# Substitutions in a nanobody against a PaaI family thioesterase

A helical phenylalanine, surrounded by aromatic side chains from the binder, marked this site on a PaaI family thioesterase from Bacteroidota. The binder was a 125-residue nanobody. All structures and changes in binding were computed, and none was measured.

Target sequence: MQWLDPVLVKATEGQLTFAYTIRPEMTNPIGTLHGGVTAAIIDDAIGATMFSLGEPHFYTTLNNVIDYFAPAWPGQEVLAITSLIKRGRQIVHAQCEIRERNENKLLARGISNLMRTDRKKEINT

Starting nanobody: DVQLVESGGGLVQPGGSLRLSCAASGRTDSIFFIGWFRQAPGKEREFVVAISALGGTYDAVSLEGRFTISRDNAKNTVYLQINSLRPEDTAVYYCASAGSFRGSGRFYEDDFGYWGQGTLVTVSS

Structure prediction before any mutation:
Amino acid sequence: MQWLDPVLVKATEGQLTFAYTIRPEMTNPIGTLHGGVTAAIIDDAIGATMFSLGEPHFYTTLNNVIDYFAPAWPGQEVLAITSLIKRGRQIVHAQCEIRERNENKLLARGISNLMRTDRKKEINT
Amino acid sequence: DVQLVESGGGLVQPGGSLRLSCAASGRTDSIFFIGWFRQAPGKEREFVVAISALGGTYDAVSLEGRFTISRDNAKNTVYLQINSLRPEDTAVYYCASAGSFRGSGRFYEDDFGYWGQGTLVTVSS
């Protein structure tokens, strides 16, 4: 999602790390990163990871279960660290940790199941 | 932050094959996608192929699978193998890289922030 403005900062086997800058418009009334924006970051990072596998079909999120551990503030960067826990024919089970970039503090963790759809990408994979 | 240098262009006969190279330097750990676009005389620049940070590959449907991308990580180099060359493949071929992706299933020229100078491929009729 362009509004989130992700940037890849690291790639290893089965794991991608994206950086996101926390902007003032991403905050809740208390002034910390909105839990809904954290959920969007997790979904965006997992979706980008799924796309980068080169699978011909799109996957859709069945669920996204998120635990929130600590706040983040405007001006901070957070890292979304994705892992594919299990890659089945129809269902992928994925994880994404959200960490503050400078101190590596765990801010949130998401677990998602994604399902292969019949919709194909507009490019060959 | 990323520099891209193409090589390997030249004159080839119809039905022949050619391999182009793109050497990447600079912040190569931030490359989410790297790939090739081409611009034929009098035409708009069009997507050809790309490879992701996780090794997924993508090619334009209109090219009928004749274009294959590969990567040599030790050399920070991607290759474009062009097979069954046709006169309509005559174009300047550009290497390009992106640090993010829209997730639309399509590669937009505007998503690629770094570009090489291009290498000319001429297919004699």
């Amino acid at each position: 999602m362009q509004w989130l403005d992700p940037v890849l900062v690291k790639a290893t086997e089965g794991q991608l790390t994206f950086a996101y800058t926390i902007r003032p418009e991403m905050t809740n009334p208390i002034g910390t990163l909105h839990g809904g924006v954290t959920a969007a970051i997790i979904d965006d990072a997992i979706g980008a990871t799924m796309f980068s596998l080169g699978e011909p079909h799109f996957y859709t999120t069945l669920n996204n279960v998120i635990d929130y551990f600590a706040p983040a503030w405007p001006g901070q960067e957070v890292l979304a660290i994705t892992s594919l826990i299990k890659r089945g024919r129809q269902i992928v089970h994925a994880q994404c940790e959200i960490r503050e970039r400078n101190e590596n503090k765990l801010l949130a963790r998401g677990i998602s199941n994604l399902m292969r759809t019949d919709r194909k990408k507009e490019i060959n994979t | 932050d990323v520099q891209l240098v193409e090589s390997g262009g030249g004159l080839v006969q119809p039905g022949g094959s050619l391999r182009l190279s793109c050497a990447a330097s600079g912040r190569t750990d931030s490359i989410f996608f790297i790939g090739w676009f081409r611009q034929a005389p009098g035409k708009e620049r069009e997507f050809v192929v790309a490879i992701s940070a996780l090794g997924g590959t993508y090619d334009a449907v209109s090219l009928e699978g004749r274009f294959t991308i590969s990567r040599d990580n030790a050399k920070n180099t991607v290759y474009l193998q062009i097979n069954s060359l046709r006169p309509e493949d005559t174009a300047v071929y550009y290497c390009a890289s992106a640090g993010s992706f829209r997730g639309s299933g399509r590669f937009y020229e505007d998503d690629f922030g770094y570009w090489g100078q291009g290498t000319l491929v001429t297919v004699s009729s």

Numbering ran sequentially along each chain, without an antibody scheme. Binder F33, Y58, F101 and F107 met that phenylalanine, target F51, while binder F32 lay against target L8, L16, F18, A48 and S52. Each variant was compared with its parent, the best design up to that point.

## G56Y and Y58Q

In CDR2, G56 shared a backbone hydrogen bond with target S52. Y58 rested on target F51, G54 and I123 and hydrogen-bonded to the backbone of F51, S52 and G54. The predicted consequence of replacing both was far weaker binding. No reliable pose emerged, so the cause could not be traced to particular contacts.

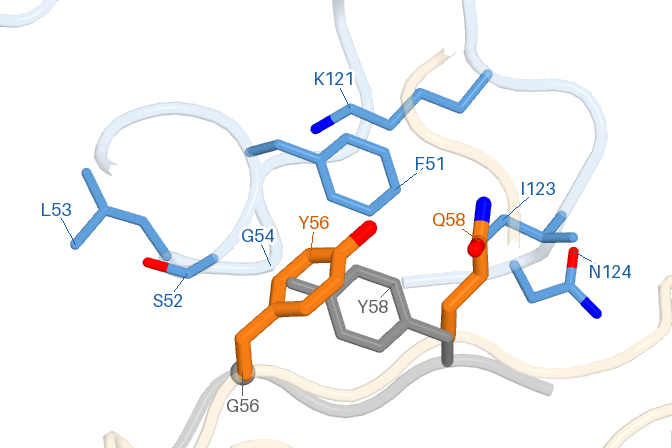
G56Y and Y58Q are overlaid on the parent's pose near target F51, S52 and G54, with old side chains gray, new ones orange and target residues blue. Dashes in these pictures mark polar contacts in a single prediction; the text goes by what most predictions agree on, which may be fewer bonds.

## T57R and F107L

T57 in CDR2 grazed target G54, and F107 in CDR3 leaned on target F51 and I123. These substitutions badly hurt predicted binding. L107 kept both partners, but the pose shifted: binder F32 left target F18 and A48, and binder G99 lost its backbone bond to target L8. Either substitution could have unseated the binder.

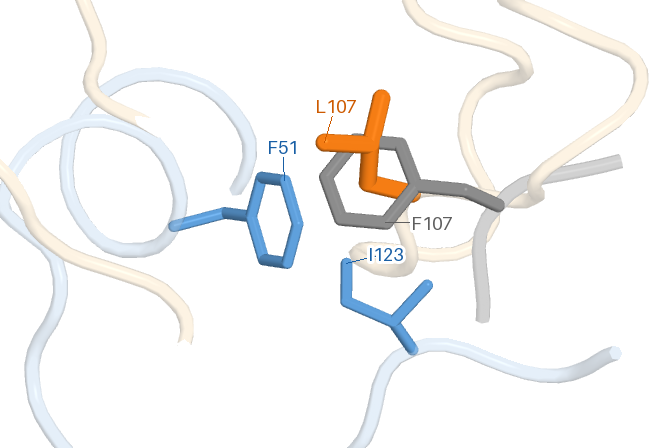
F107L is shown with target F51 and I123.

## D29E and Y58N

D29 in CDR1 brushed target L8, V9 and K10, while Y58 spanned target F51, G54 and I123. This variant was expected to bind much less strongly. E29 reached V9 and K10, but N58 kept only F51, and binder F32 again left target F18 and A48. Asparagine was probably too small to stand in for the ring.

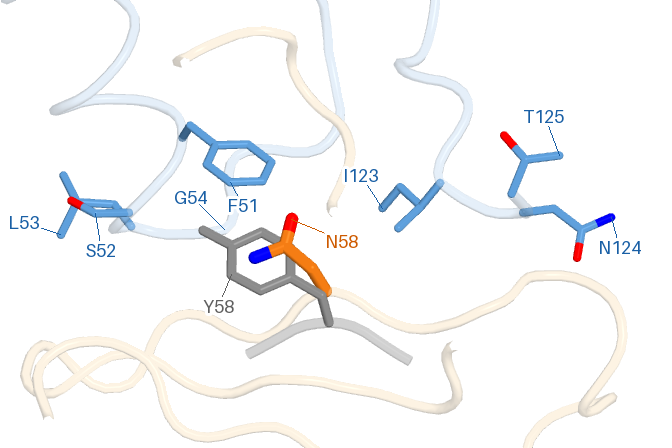
Y58N is shown with target F51, S52, G54 and I123.

## D59Y and G105Y

D59 in CDR2 skimmed target I123, and G105 in CDR3 lay at the edge of target F51, E122 and I123. In the model, the tyrosines appeared to compromise binding. Y105 settled against F51 and Y59 stayed peripheral, so the contacts did not explain the decline.

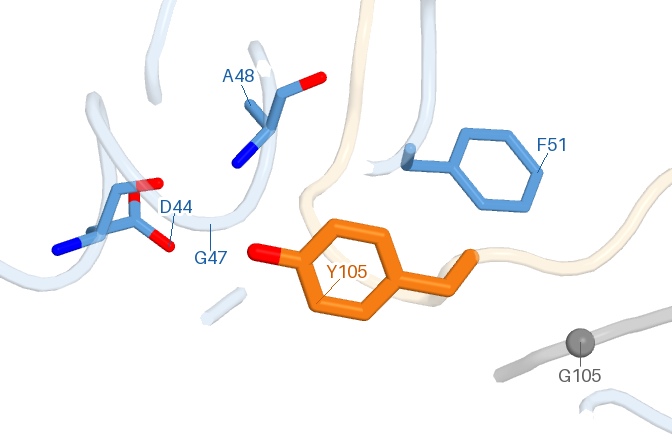
G105Y is shown near target A48 and F51, with the parent overlaid on the new pose.

## G99S and S104L

In CDR3, G99 made a backbone hydrogen bond with target L8, and S104 had no lasting target contact. In this variant the predicted interaction was strengthened, and it became the parent. S99 kept the bond, L104 found no steady partner, and binder L54 gained target L53. Serine may have steadied the loop, though neither substitution was tested alone.

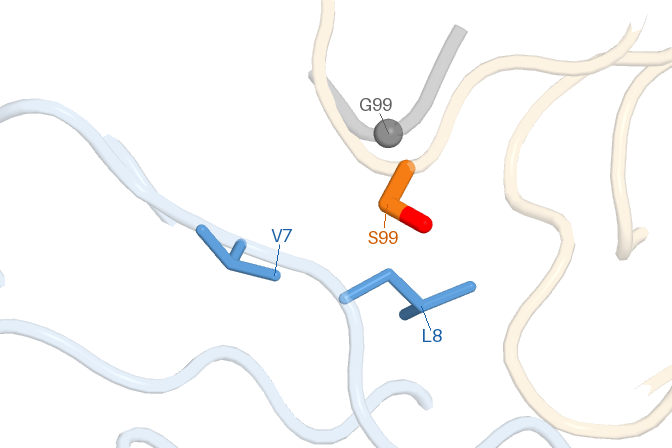
G99S is shown with target V7 and L8.

## S30N and Y58T

S30 in CDR1 lightly touched target L8 and V9, while Y58 lay on target F51 and G54 and bonded to the backbone there. Computed binding worsened with this pair. N30 met V9, but T58 touched only target I123, and binder L54 lost target S52 and L53. Removing the ring plausibly loosened CDR2 from the end of the helix.

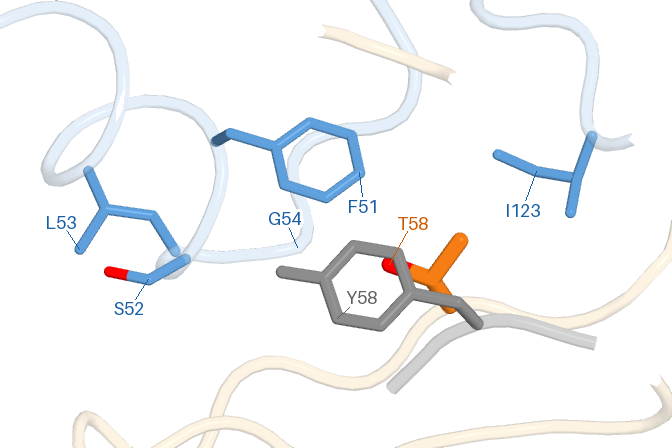
Y58T is shown with target F51, G54 and I123.

## G56M and Y58S

Binder G56 still bonded to the backbone of target S52, and Y58 still covered target F51 and G54. Changing them severely hurt modelled binding, and no dependable pose was found. Crowding at position 56 and loss of the ring at 58 were both possible causes.

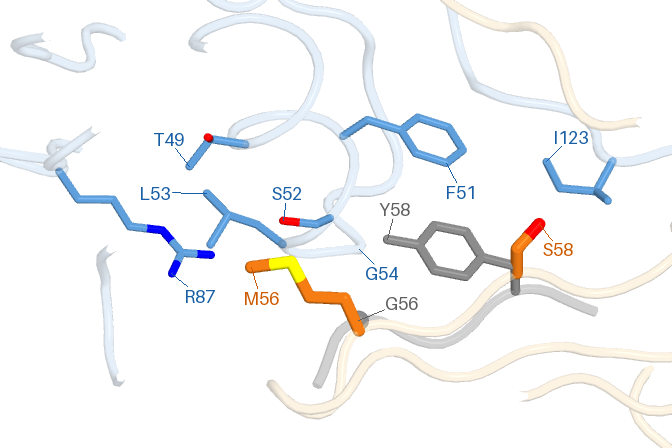
G56M and Y58S are overlaid on the parent's pose near target F51, S52, L53 and G54.

## Y58F and F101L

Binder Y58 hydrogen-bonded to the backbone of target F51, S52 and G54, and both it and F101 in CDR3 pressed against F51. The variant was predicted to bind more strongly, and both substitutions were carried forward.

F58 lost the hydrogen bonds but contacted target F51, G54 and I123, suggesting that the ring mattered more than the hydroxyl. L101 largely withdrew from F51, while binder L104 moved against it. That rearrangement of CDR3 could equally have supplied the gain.

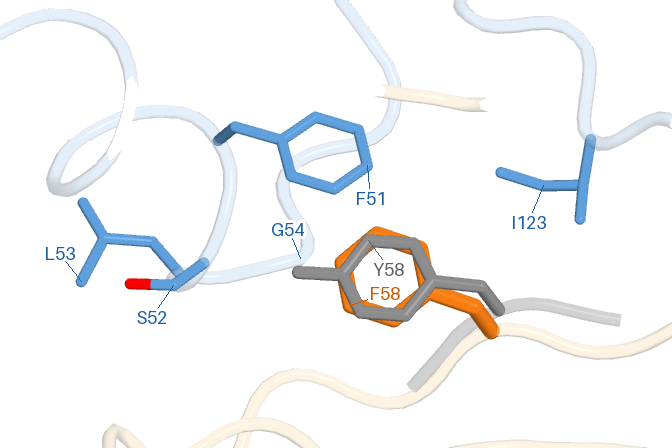
Y58F is shown with target F51, S52, G54 and I123.

## A98R and D111T

Neither A98 nor D111, both in CDR3, touched the target consistently. The substitutions appeared to boost computed binding, and this variant became the parent. The new residues also lacked steady contacts, but binder L101 gained a backbone hydrogen bond to target P6 and nestled against P6 and F18. Binder L54 lost target S52, and binder G105 lost a backbone bond to target N124. The benefit was probably indirect, through the shape of the loop.

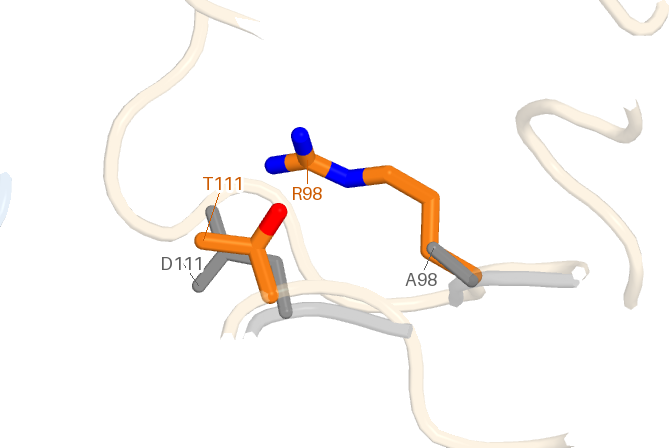
A98R and D111T are shown with no target residue near enough to draw.

## L104I and R106S

In CDR3, L104 now lay on target A48 and F51, and R106 grazed target N124. The modelled interaction was weakened in this variant. Both positions kept their partners, although binder F33 lost target S52. The β-branched isoleucine may have fitted the helix less well, but the loss of arginine could also have mattered.

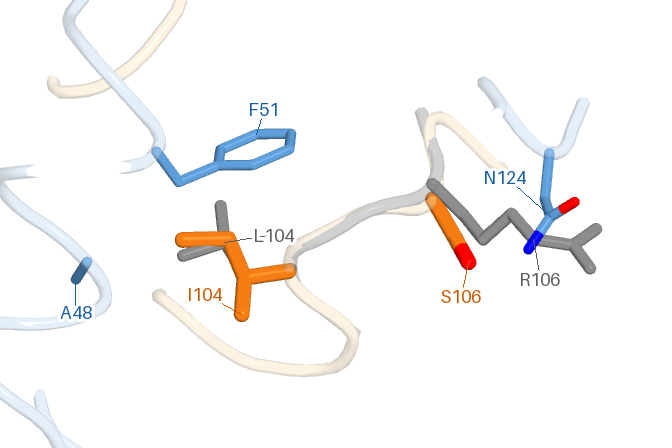
L104I and R106S are shown with target A48, F51 and N124.

## S30I and G56V

Binder S30 rested on target V9, and G56 held its backbone bond to target S52. The predicted result was far poorer binding. I30 kept V9, whereas V56 touched target L53 and lost the bond. Glycine probably allowed a close approach or backbone shape that valine could not match.

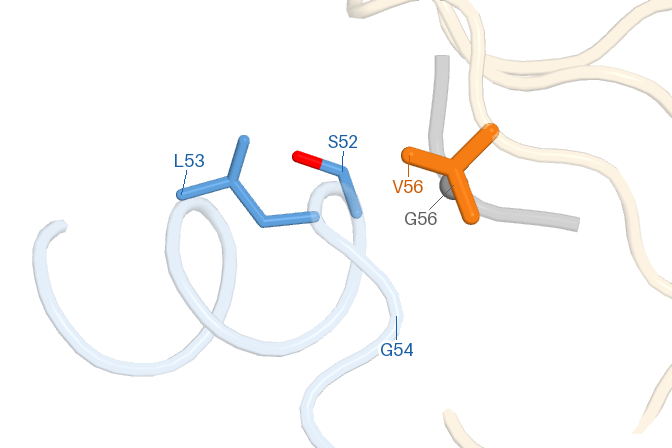
G56V is shown with target S52, L53 and G54.

## R102H and G105M

In CDR3, R102 formed a salt bridge with target D5, and G105 scarcely reached target F51. The pair greatly hurt predicted binding. H102 touched target Q2 and lost the bridge, as suited a shorter, mostly neutral side chain. M105 met F51 and the target's own F58. The lost charge pair was a likely cause, although added bulk at 105 had also accompanied an earlier decline.

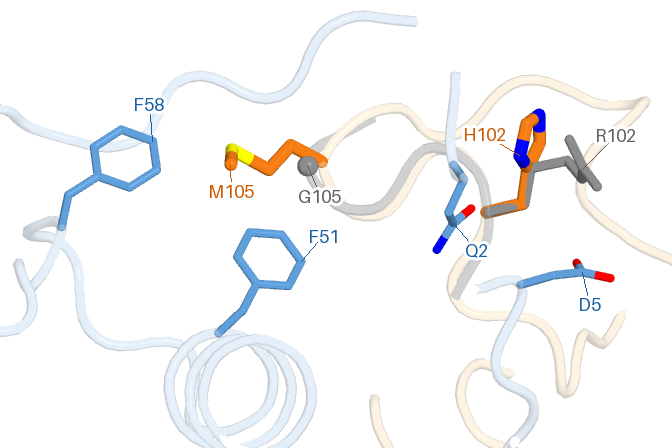
R102H and G105M are shown with target Q2, D5, F51 and F58.

## S30I and F58H

Binder S30 touched target V9, and binder F58 covered target F51, S52, G54 and I123. This variant was expected to bind less strongly. I30 stayed on V9, while H58 gained a hydrogen bond to the F51 backbone but lost S52 and G54. The smaller, more polar ring seemed to cover this surface less well, though S30I may have contributed.

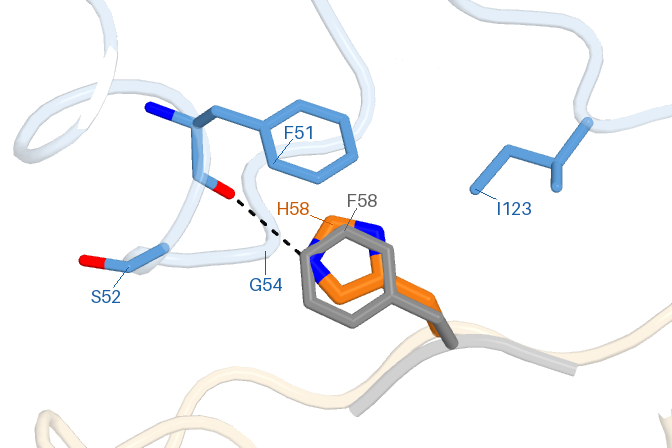
F58H is shown with target F51, S52, G54 and I123.

## F32W and S99G

F32 in CDR1 sat among target L8, F18, A48 and S52, and binder S99 bonded to the L8 backbone. In the model, these substitutions appeared to compromise binding. W32 gained target F51 and a hydrogen bond to S52 but lost F18, while G99 kept the backbone bond. Tryptophan may have been too large for the spot, or glycine may have loosened CDR3.

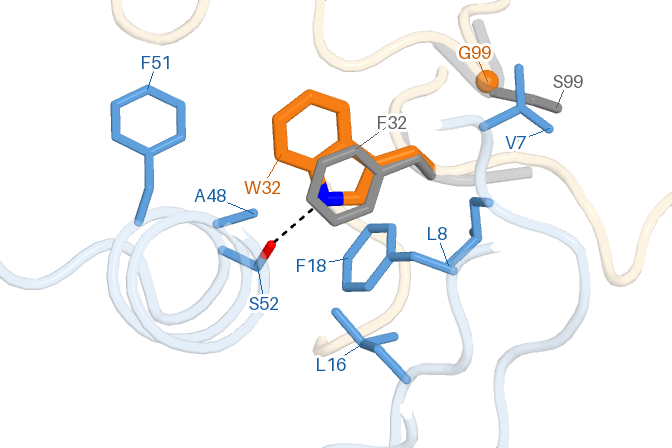
F32W and S99G are shown with target L8, F18, A48, F51 and S52.

## D29R and G56Y

Binder D29 and G56 made backbone hydrogen bonds with target A11 and S52, respectively. The predicted interaction was greatly weakened in this variant. Both bonds disappeared, and R29 only brushed target L8, V9 and K10. Y56 contacted target L53 and G54 and hydrogen-bonded to target R87, which apparently did not make up for the lost backbone pairing.

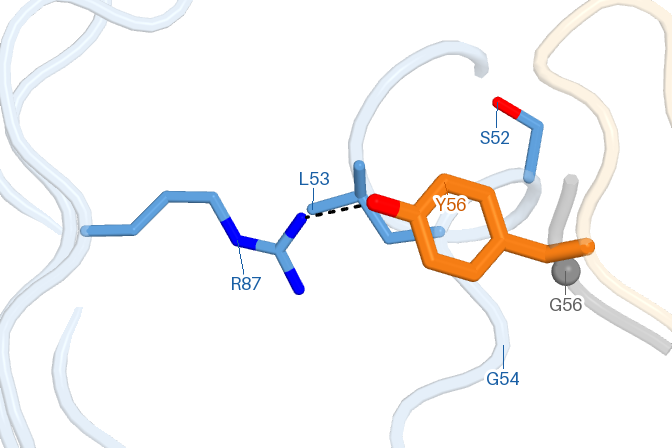
G56Y is shown with target S52, L53, G54 and R87.

## G99S, S104L, Y58F, F101L, A98R and D111T together

The best design carried these six substitutions. It was predicted to bind far better than the starting nanobody, with a confidently modelled interface.

Final nanobody: DVQLVESGGGLVQPGGSLRLSCAASGRTDSIFFIGWFRQAPGKEREFVVAISALGGTFDAVSLEGRFTISRDNAKNTVYLQINSLRPEDTAVYYCASRSSLRGLGRFYEDTFGYWGQGTLVTVSS

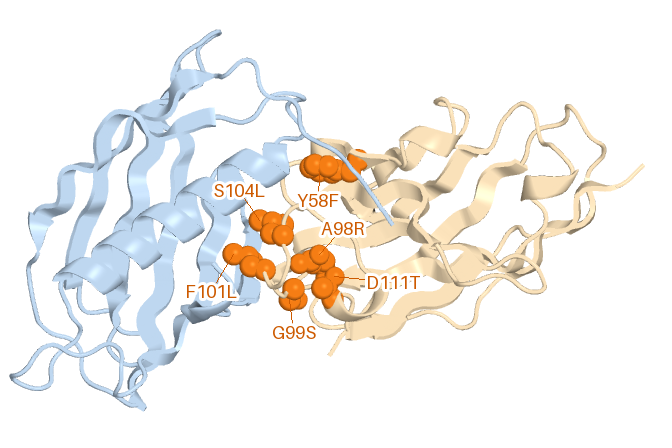
The final complex is shown with the target pale blue, the binder pale orange and the substituted side chains as orange spheres.

The predictions favored hydrophobic cover around target F51, supplied by binder F33, F58, L104 and F107, with binder F32 and L101 against target F18 and A48. At binder position 58 they favored phenylalanine or tyrosine, and the hydroxyl seemed dispensable. They also favored backbone hydrogen bonds from binder D29, G56, S99 and L101 to target A11, S52, L8 and P6, respectively, and an arginine at binder 102 facing target D5.

Because substitutions came in pairs, the cautions about individual positions remained inferences. The predictions most consistently disfavored replacing binder G56 or putting a smaller polar residue at 58. On thinner evidence, they also disfavored bulk at 105, tryptophan at 32, isoleucine at 104 and leucine at 107.